Substitutions in a minibinder against methylated-DNA--[protein]-cysteine S-methyltransferase

Target sequence: MKAQLLTMSTPDGPFTIIARDGVVLASGWTAVPGELTGQIHPGLLPGEYETVPRLGAVSEAVAEFYAGNPAPAMQVPVLQKSGPFRGHAWDMLRTVAPGHPVTYTEYAELSGNVKAVRAAASACAFNAAALFVPCHRVIRSDGSLGGFRWGLAIKESLLARERQQALLPSAPG

Starting binder, 67 residues: SEEEEARLLDRLQDLTSKFFKEMRGTYPGLFTEEEWDALYDFDDAAQAATSVEELFDAAEELRERLQ

Here is the predicted structure of the unmutated complex.
């Protein structure tokens, strides 16, 4: 089955999603799909792509995030492949609450080995599914941002939005 | 010393990460799926290593899986 490709406008610029059967394989703040396909494990790499105007719940979750509701993005199915530590680390990253970022050391501990801070940082660097696997929520212990594939300005914007949401009362009204 | 080993480990981990990224970015078609599985497992284990011995163990596992 073909993978679906969508680029949508966001306040942080164009955001591109590659999904197959409603499952995100890669995403990031770029209008260039080649910047995403290079991050997908070769065994998961789609052979064919179809550009679509929407991706159902997947694109709705992105729109919801920017409308002030970050929760739907964590419900979107994601498929990434790597070794067992990194795969587990990605699973644990989805449990980090918006507005409550963790340090790289805390993320390493959450991922099962407090000594493996480099491996935790590597999990962030190799994350193909930005926003849906929220590697932007991992920062340095001194409060500085560390790295982010899509640029520190975007990382700061995401964190600021999530902080603002953690402070506001939720809908319905 | 332990400080010297930690610095060596850090440099080796950095080198392996850069090498892995280059291979993935430049030569994605060079390896079979099984070989890529071995390379991804290697990089994962190498970055999680807490000693030079653990890193070398991961490299030996890769060597065996590649042939």
């Amino acid at each position: 089955m073909k993978a679906q490709l969508l680029t949508m406008s966001t306040p942080d610029g164009p955001f591109t999603i590659i999904a197959r059967d409603g499952v995100v394989l890669a995403s990031g703040w770029t209008a260039v799909p080649g910047e995403l396909t290079g991050q997908i494990h070769p065994g998961l790499l789609p052979g064919e792509y179809e550009t679509v105007p929407r991706l159902g719940a997947v694109s709705e979750a992105v729109a919801e995030f920017y409308a002030g509701n970050p929760a739907p993005a964590m419900q979107v199915p994601v498929l990434q492949k790597s070794g067992p530590f990194r795969g587990h680390a990605w699973d644990m990253l989805r449990t980090v609450a918006p507005g409550h970022p963790v340090t790289y050391t805390e993320y390493a501990e959450l991922s099962g080995n407090v000594k493996a801070v480099r491996a935790a940082a590597s999990a962030c660097a190799f994350n193909a599914a930005a926003l849906f696997v929220p590697c932007h929520r991992v920062i340095r212990s001194d409060g500085s941002l560390g790295g982010f594939r899509w640029g520190l300005a975007i990382k700061e914007s995401l964190l600021a939005r999530e902080r603002q949401q953690a402070l506001l009362p939720s809908a319905p009204g | 010393s332990e400080e010297e080993e930690a610095r060596l480990l850090d440099r080796l981990q950095d080198l392996t990460s850069k090498f892995f990224k280059e291979m993935r970015g430049t030569y994605p078609g060079l390896f079979t799926e099984e070989e890529w599985d071995a390379l991804y497992d290697f990089d994962d284990a190498a970055q999680a290593a807490t000693s030079v011995e653990e890193l070398f163990d991961a490299a030996e596992e890769l060597r065996e899986r590649l042939q």

The site on this DNA repair methyltransferase comprised three stretches, around H41, K81 to R86, and R118 to F126. The binder's first helix lay against target R118 and F126, while its second ran from target G43 past R86 to A119. All structures and binding changes here are computational predictions, not experimental observations. Each design was made by substituting binder residues in the template, meaning the best design up to that point.

1. E33D, Y40F and D44M together made predicted affinity fall sharply. In the template, E33 formed a salt bridge with target K81, Y40 rested on target H41, P42 and S82, and D44 hydrogen-bonded to the backbone of target F85 and R86. Methionine cannot replace those hydrogen bonds, a plausible cause, but the variant could not be placed reliably enough to check.

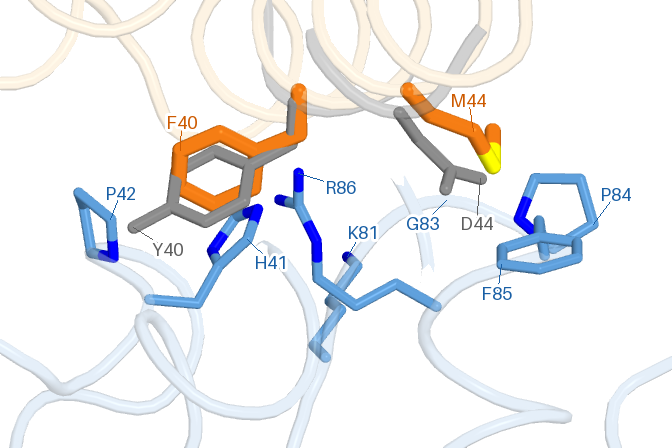
D44M and Y40F overlaid on the template pose, with old side chains gray, new ones orange, and target residues, including H41, F85 and R86, blue. Only one of the repeated predictions is pictured each time, with dashes for its possible hydrogen bonds; only those that persist from model to model count as bonds in the text.

2. Y40Q, D43N and D44S were predicted to destabilize the complex greatly. No dependable binding mode emerged. Although all three new side chains were polar, they removed an aromatic ring and both carboxylates near target R86, including its salt-bridge partner, binder D43. Polarity alone was apparently insufficient.

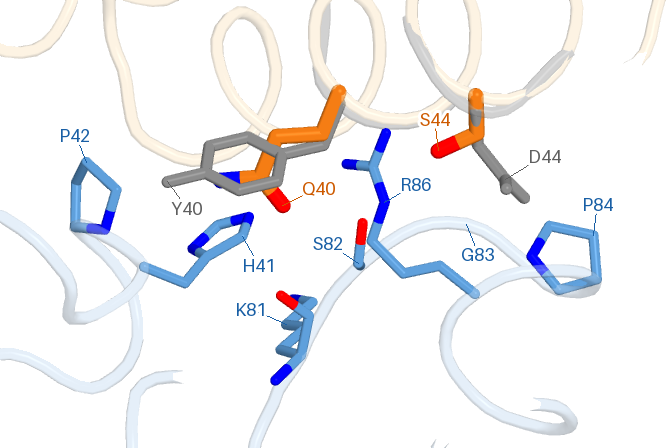
D44S and Y40Q on the template pose, near target H41, S82 and R86.

3. With D14E, E33Q and D37N, the modelled interaction got weaker. Binder position 14 only grazed target R118 either way. The two amides gave up both salt bridges to target K81, although N37 hydrogen-bonded to it and to target H41. Binder Q47 also lost its backbone hydrogen bond to target A119. Leaving the lysine without an acidic partner probably contributed.

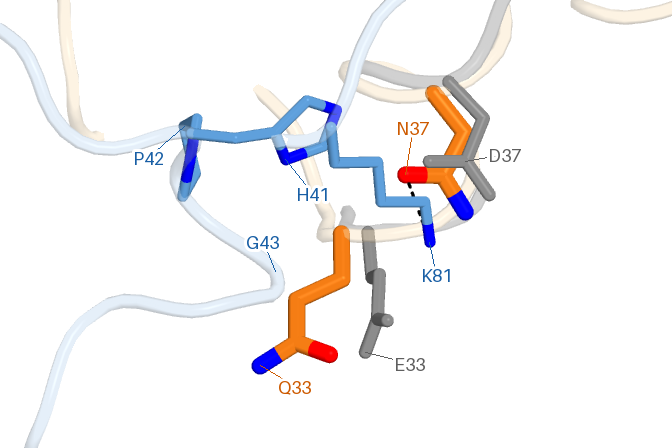
E33Q and D37N beside target H41, G43 and K81.

4. Combining K21I, D43G and D44L lowered predicted affinity steeply. The binder's placement became uncertain, leaving only inference: leucine offered hydrocarbon to the polar target backbone that D44 had bonded, while glycine removed the salt bridge to target R86 and may have loosened the second helix.

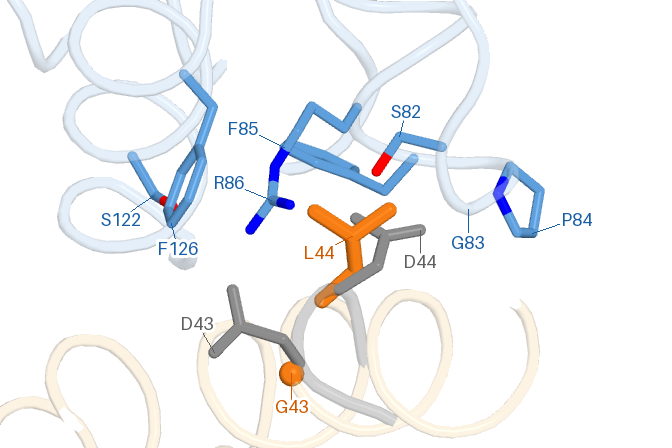
D44L and D43G superimposed on the template pose, by target G83, F85 and R86.

5. The pair K21M and Y40W left the modelled interaction much weaker. Binder K21 had leaned on target F126, and Y40 lay between target H41 and S82. The larger indole may not have fitted there, but without a trustworthy structure the two substitutions could not be disentangled.

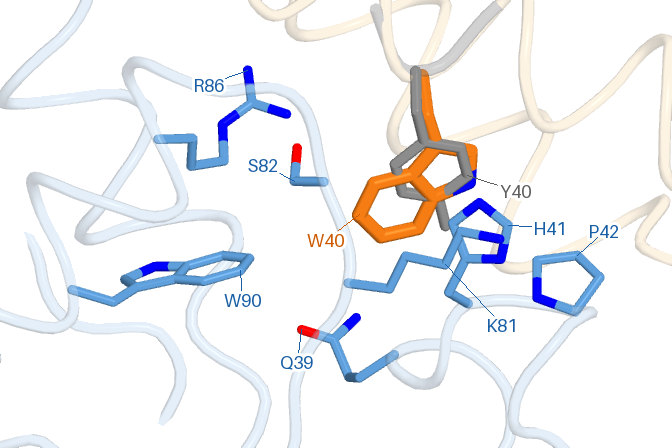
Y40W among target H41, P42, S82 and R86.

6. Predicted affinity fell with D10Y, K21R and D37E. Y10 lay against target R118 but could not keep the aspartate's salt bridge, while R21 still touched target F126. E37 retained the salt bridge to target K81 and lost the hydrogen bond to target H41, suggesting that the shorter aspartate had the reach to serve both.

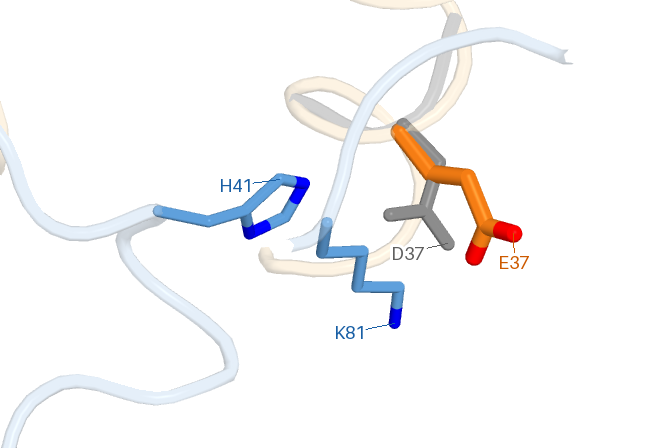
D37E with target H41 and K81.

7. G25A, E33I and D43S were predicted to stabilize the complex, and this design became the template. I33 gave up the salt bridge to target K81 but touched target P42 as well as G43, a surface suited to a nonpolar side chain. S43 replaced the salt bridge to target R86 with a hydrogen bond. A25 made no persistent contact, though alanine generally steadies a helix relative to glycine. Any of the three could have supplied the gain.

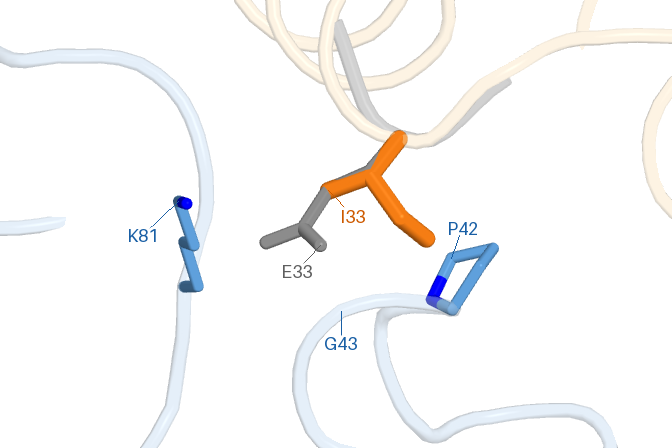
E33I next to target P42, G43 and K81.

8. K21R alone left predicted affinity essentially unchanged and was not kept. The arginine only brushed target F126, where lysine had packed against it. This tolerance suggested that the loss in design 6 came mainly from D10Y, D37E or both.

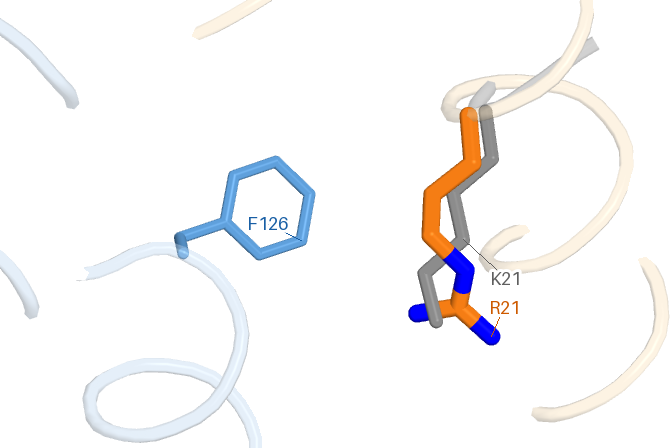
K21R beside target F126.

9. The single substitution D44N made the modelled interaction far weaker. Aspartate had nestled against target G83, F85 and R86, bonding to the backbone of the last two. Asparagine bonded to the backbone of target S82 and R86 and lost the G83 and F85 contacts, while binder Q47 came away from target R118. Target F85 and R86 sit at the start of a helix, where free NH groups favor a negatively charged acceptor, which probably explains why a neutral amide of the same size served so poorly.

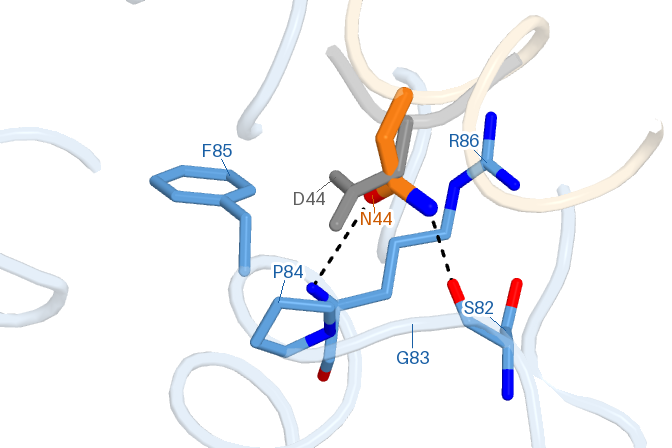
D44N against target residues S82 to R86.

10. Y40M with A48V was predicted to destabilize the complex severely. M40 left the tyrosine's site at target H41, P42 and S82 for target F126. V48 reached target F85, whereas alanine had only skimmed target A116 and A119, and binder Q47 lost its backbone bond to target A119. Vacating the tyrosine's site seemed the likelier cause, though it was not isolated.

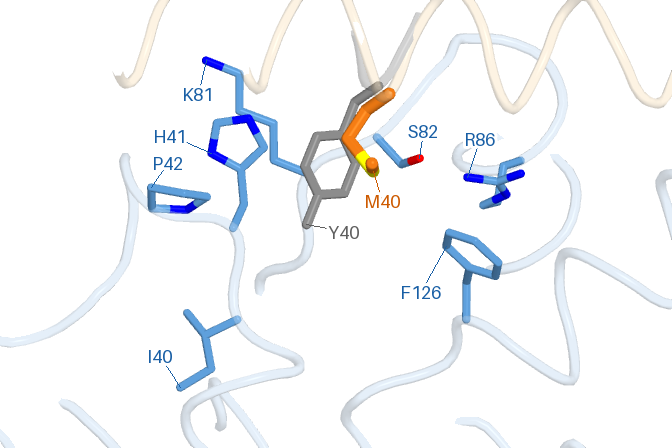
Y40M with target H41, P42, S82 and F126.

11. Predicted affinity rose with S17E and D41L, and both were carried forward. S17 had made no lasting contact, but the longer glutamate hydrogen-bonded to target S122 and lay against target F126. L41, like the aspartate before it, hardly reached target S82, G83 and P84, while binder A48 now met target F85. The glutamate's contacts offered one explanation, and removal of a charge near binder D44 another.

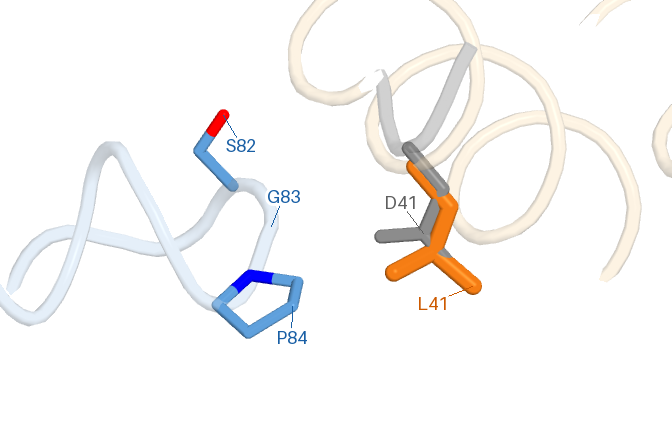
D41L near target S82, G83 and P84.

12. E17M, P28D and A48S made no appreciable difference to the modelled interaction, so the template stayed. M17 touched target S122 and F126 without the hydrogen bond, position 28 remained off the target, and S48 drew back from target F85. Elsewhere, gains such as a hydrogen bond from binder Q13 to target R118 may have offset losses such as binder K21's contact with target F126.

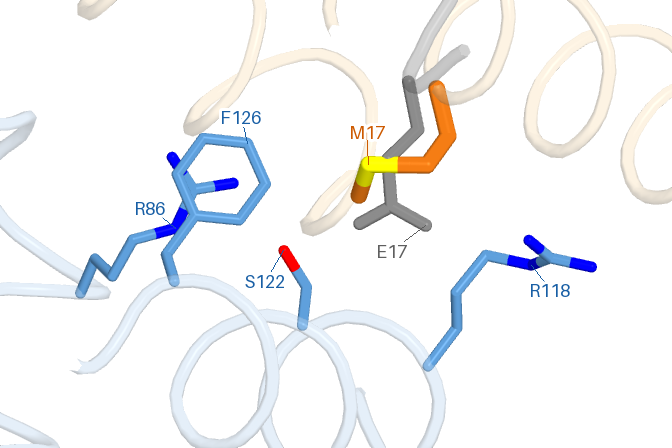
E17M near target R118, S122 and F126.

13. With A48L alone, the modelled interaction got stronger, giving a new template. Leucine spanned target F85 and A119, probably filling a hydrophobic space that alanine had left partly empty. Farther away, binder K21 and R24 gained hydrogen bonds to the backbone of target A125 and Q39, respectively, while binder Q47 lost its backbone bond to target A119 and binder T50 left target K115.

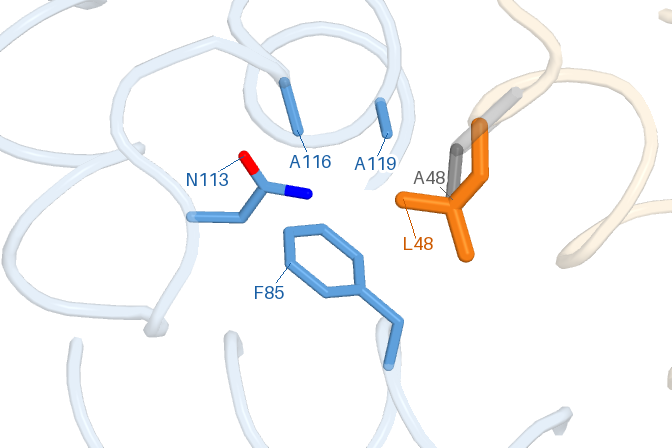
A48L among target F85, N113, A116 and A119.

14. D37P caused a large fall in predicted affinity. No reliable arrangement of the complex remained. Proline removed the carboxylate that had linked target H41 and K81 and, lacking a backbone NH, probably also distorted the helix carrying binder Y40 and D44.

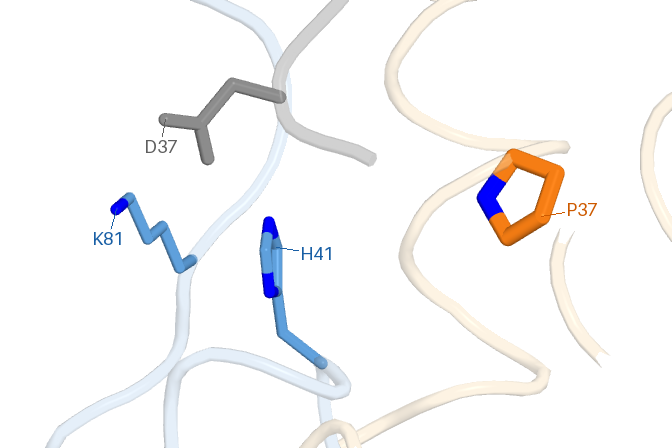
D37P laid onto the template pose beside target H41 and K81.

15. A25T, Y40S and D44F were predicted to destabilize the complex markedly. The variant had no well-defined position on the target. A25 had by now come to rest on target G38, where threonine might crowd. Serine could hardly cover the tyrosine's site at target H41 and S82, and phenylalanine could not make D44's hydrogen bonds.

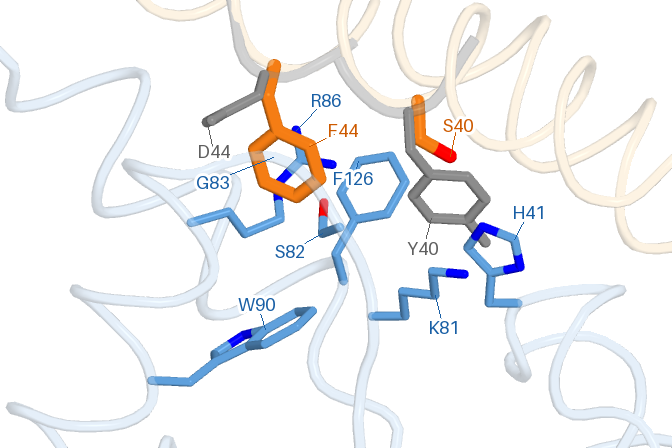
D44F and Y40S on the template pose, near target H41, S82, G83 and R86.

16. After E17D, P28N and L48I, the modelled interaction was weaker. D17 still engaged target S122 and F126, and I48 still met target F85 and A119, so their contacts did not explain the decline. N28 largely lost the proline's packing against target P42 and L45, and binder K21 and R24 lost bonds to the backbone of target A125 and G38, respectively. That end of the first helix may have shifted.

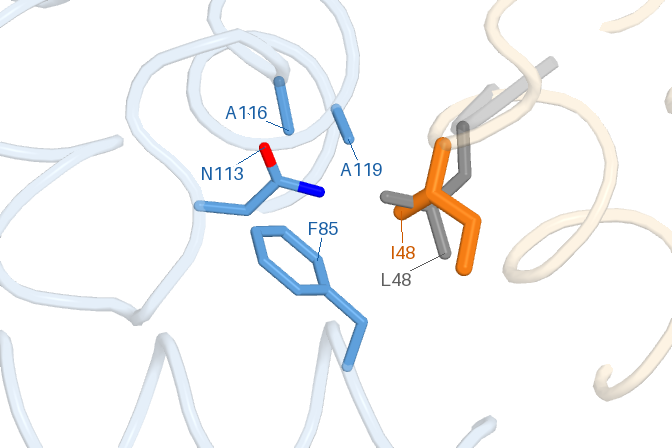
L48I facing target F85, A116 and A119.

17. Predicted affinity held about level with R24A, which was not adopted. Arginine had hydrogen-bonded to the backbone of target G38 and Q39 and lain across target P42 and F126, whereas alanine scarcely reached G38. Those contacts may only have repaid the cost of ordering and desolvating a long, charged side chain.

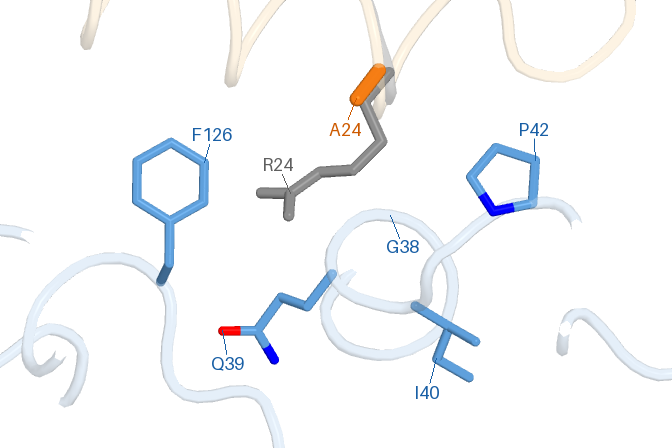
R24A with target G38, Q39, P42 and F126.

The best overall was design 13, which carried S17E, G25A, E33I, D41L, D43S and A48L and had a far stronger modelled interaction than the starting binder.

Final sequence: SEEEEARLLDRLQDLTEKFFKEMRATYPGLFTIEEWDALYLFSDAAQLATSVEELFDAAEELRERLQ

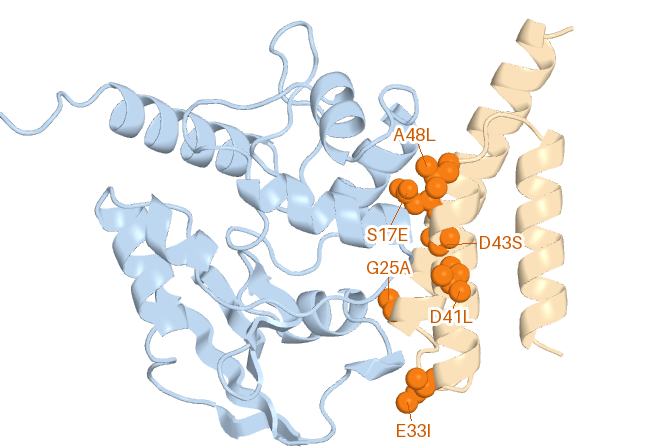
The final complex, with the target pale blue, the binder pale orange, and side chains that differ from the start as orange spheres.

The predictions favored a binder anchored through its second helix. The clearest requirement was aspartate at 44, facing the backbone of target F85 and R86. They also favored aspartate at 37, between target H41 and K81, and tyrosine at 40 against target H41 and S82, although that tyrosine was never changed alone. Leucine at 48, on target F85 and A119, was the only gain traced to a single substitution.

Binder A25, I33 and S43 were favored as one group, and E17 and L41 as another. Binder positions 21 and 24 accepted arginine and alanine, respectively, so a well-connected residue was not necessarily an important one. The changes to avoid, by these predictions, were replacing binder D44 or Y40, even with close analogues, putting proline at 37, and leaving target K81 without an acidic partner.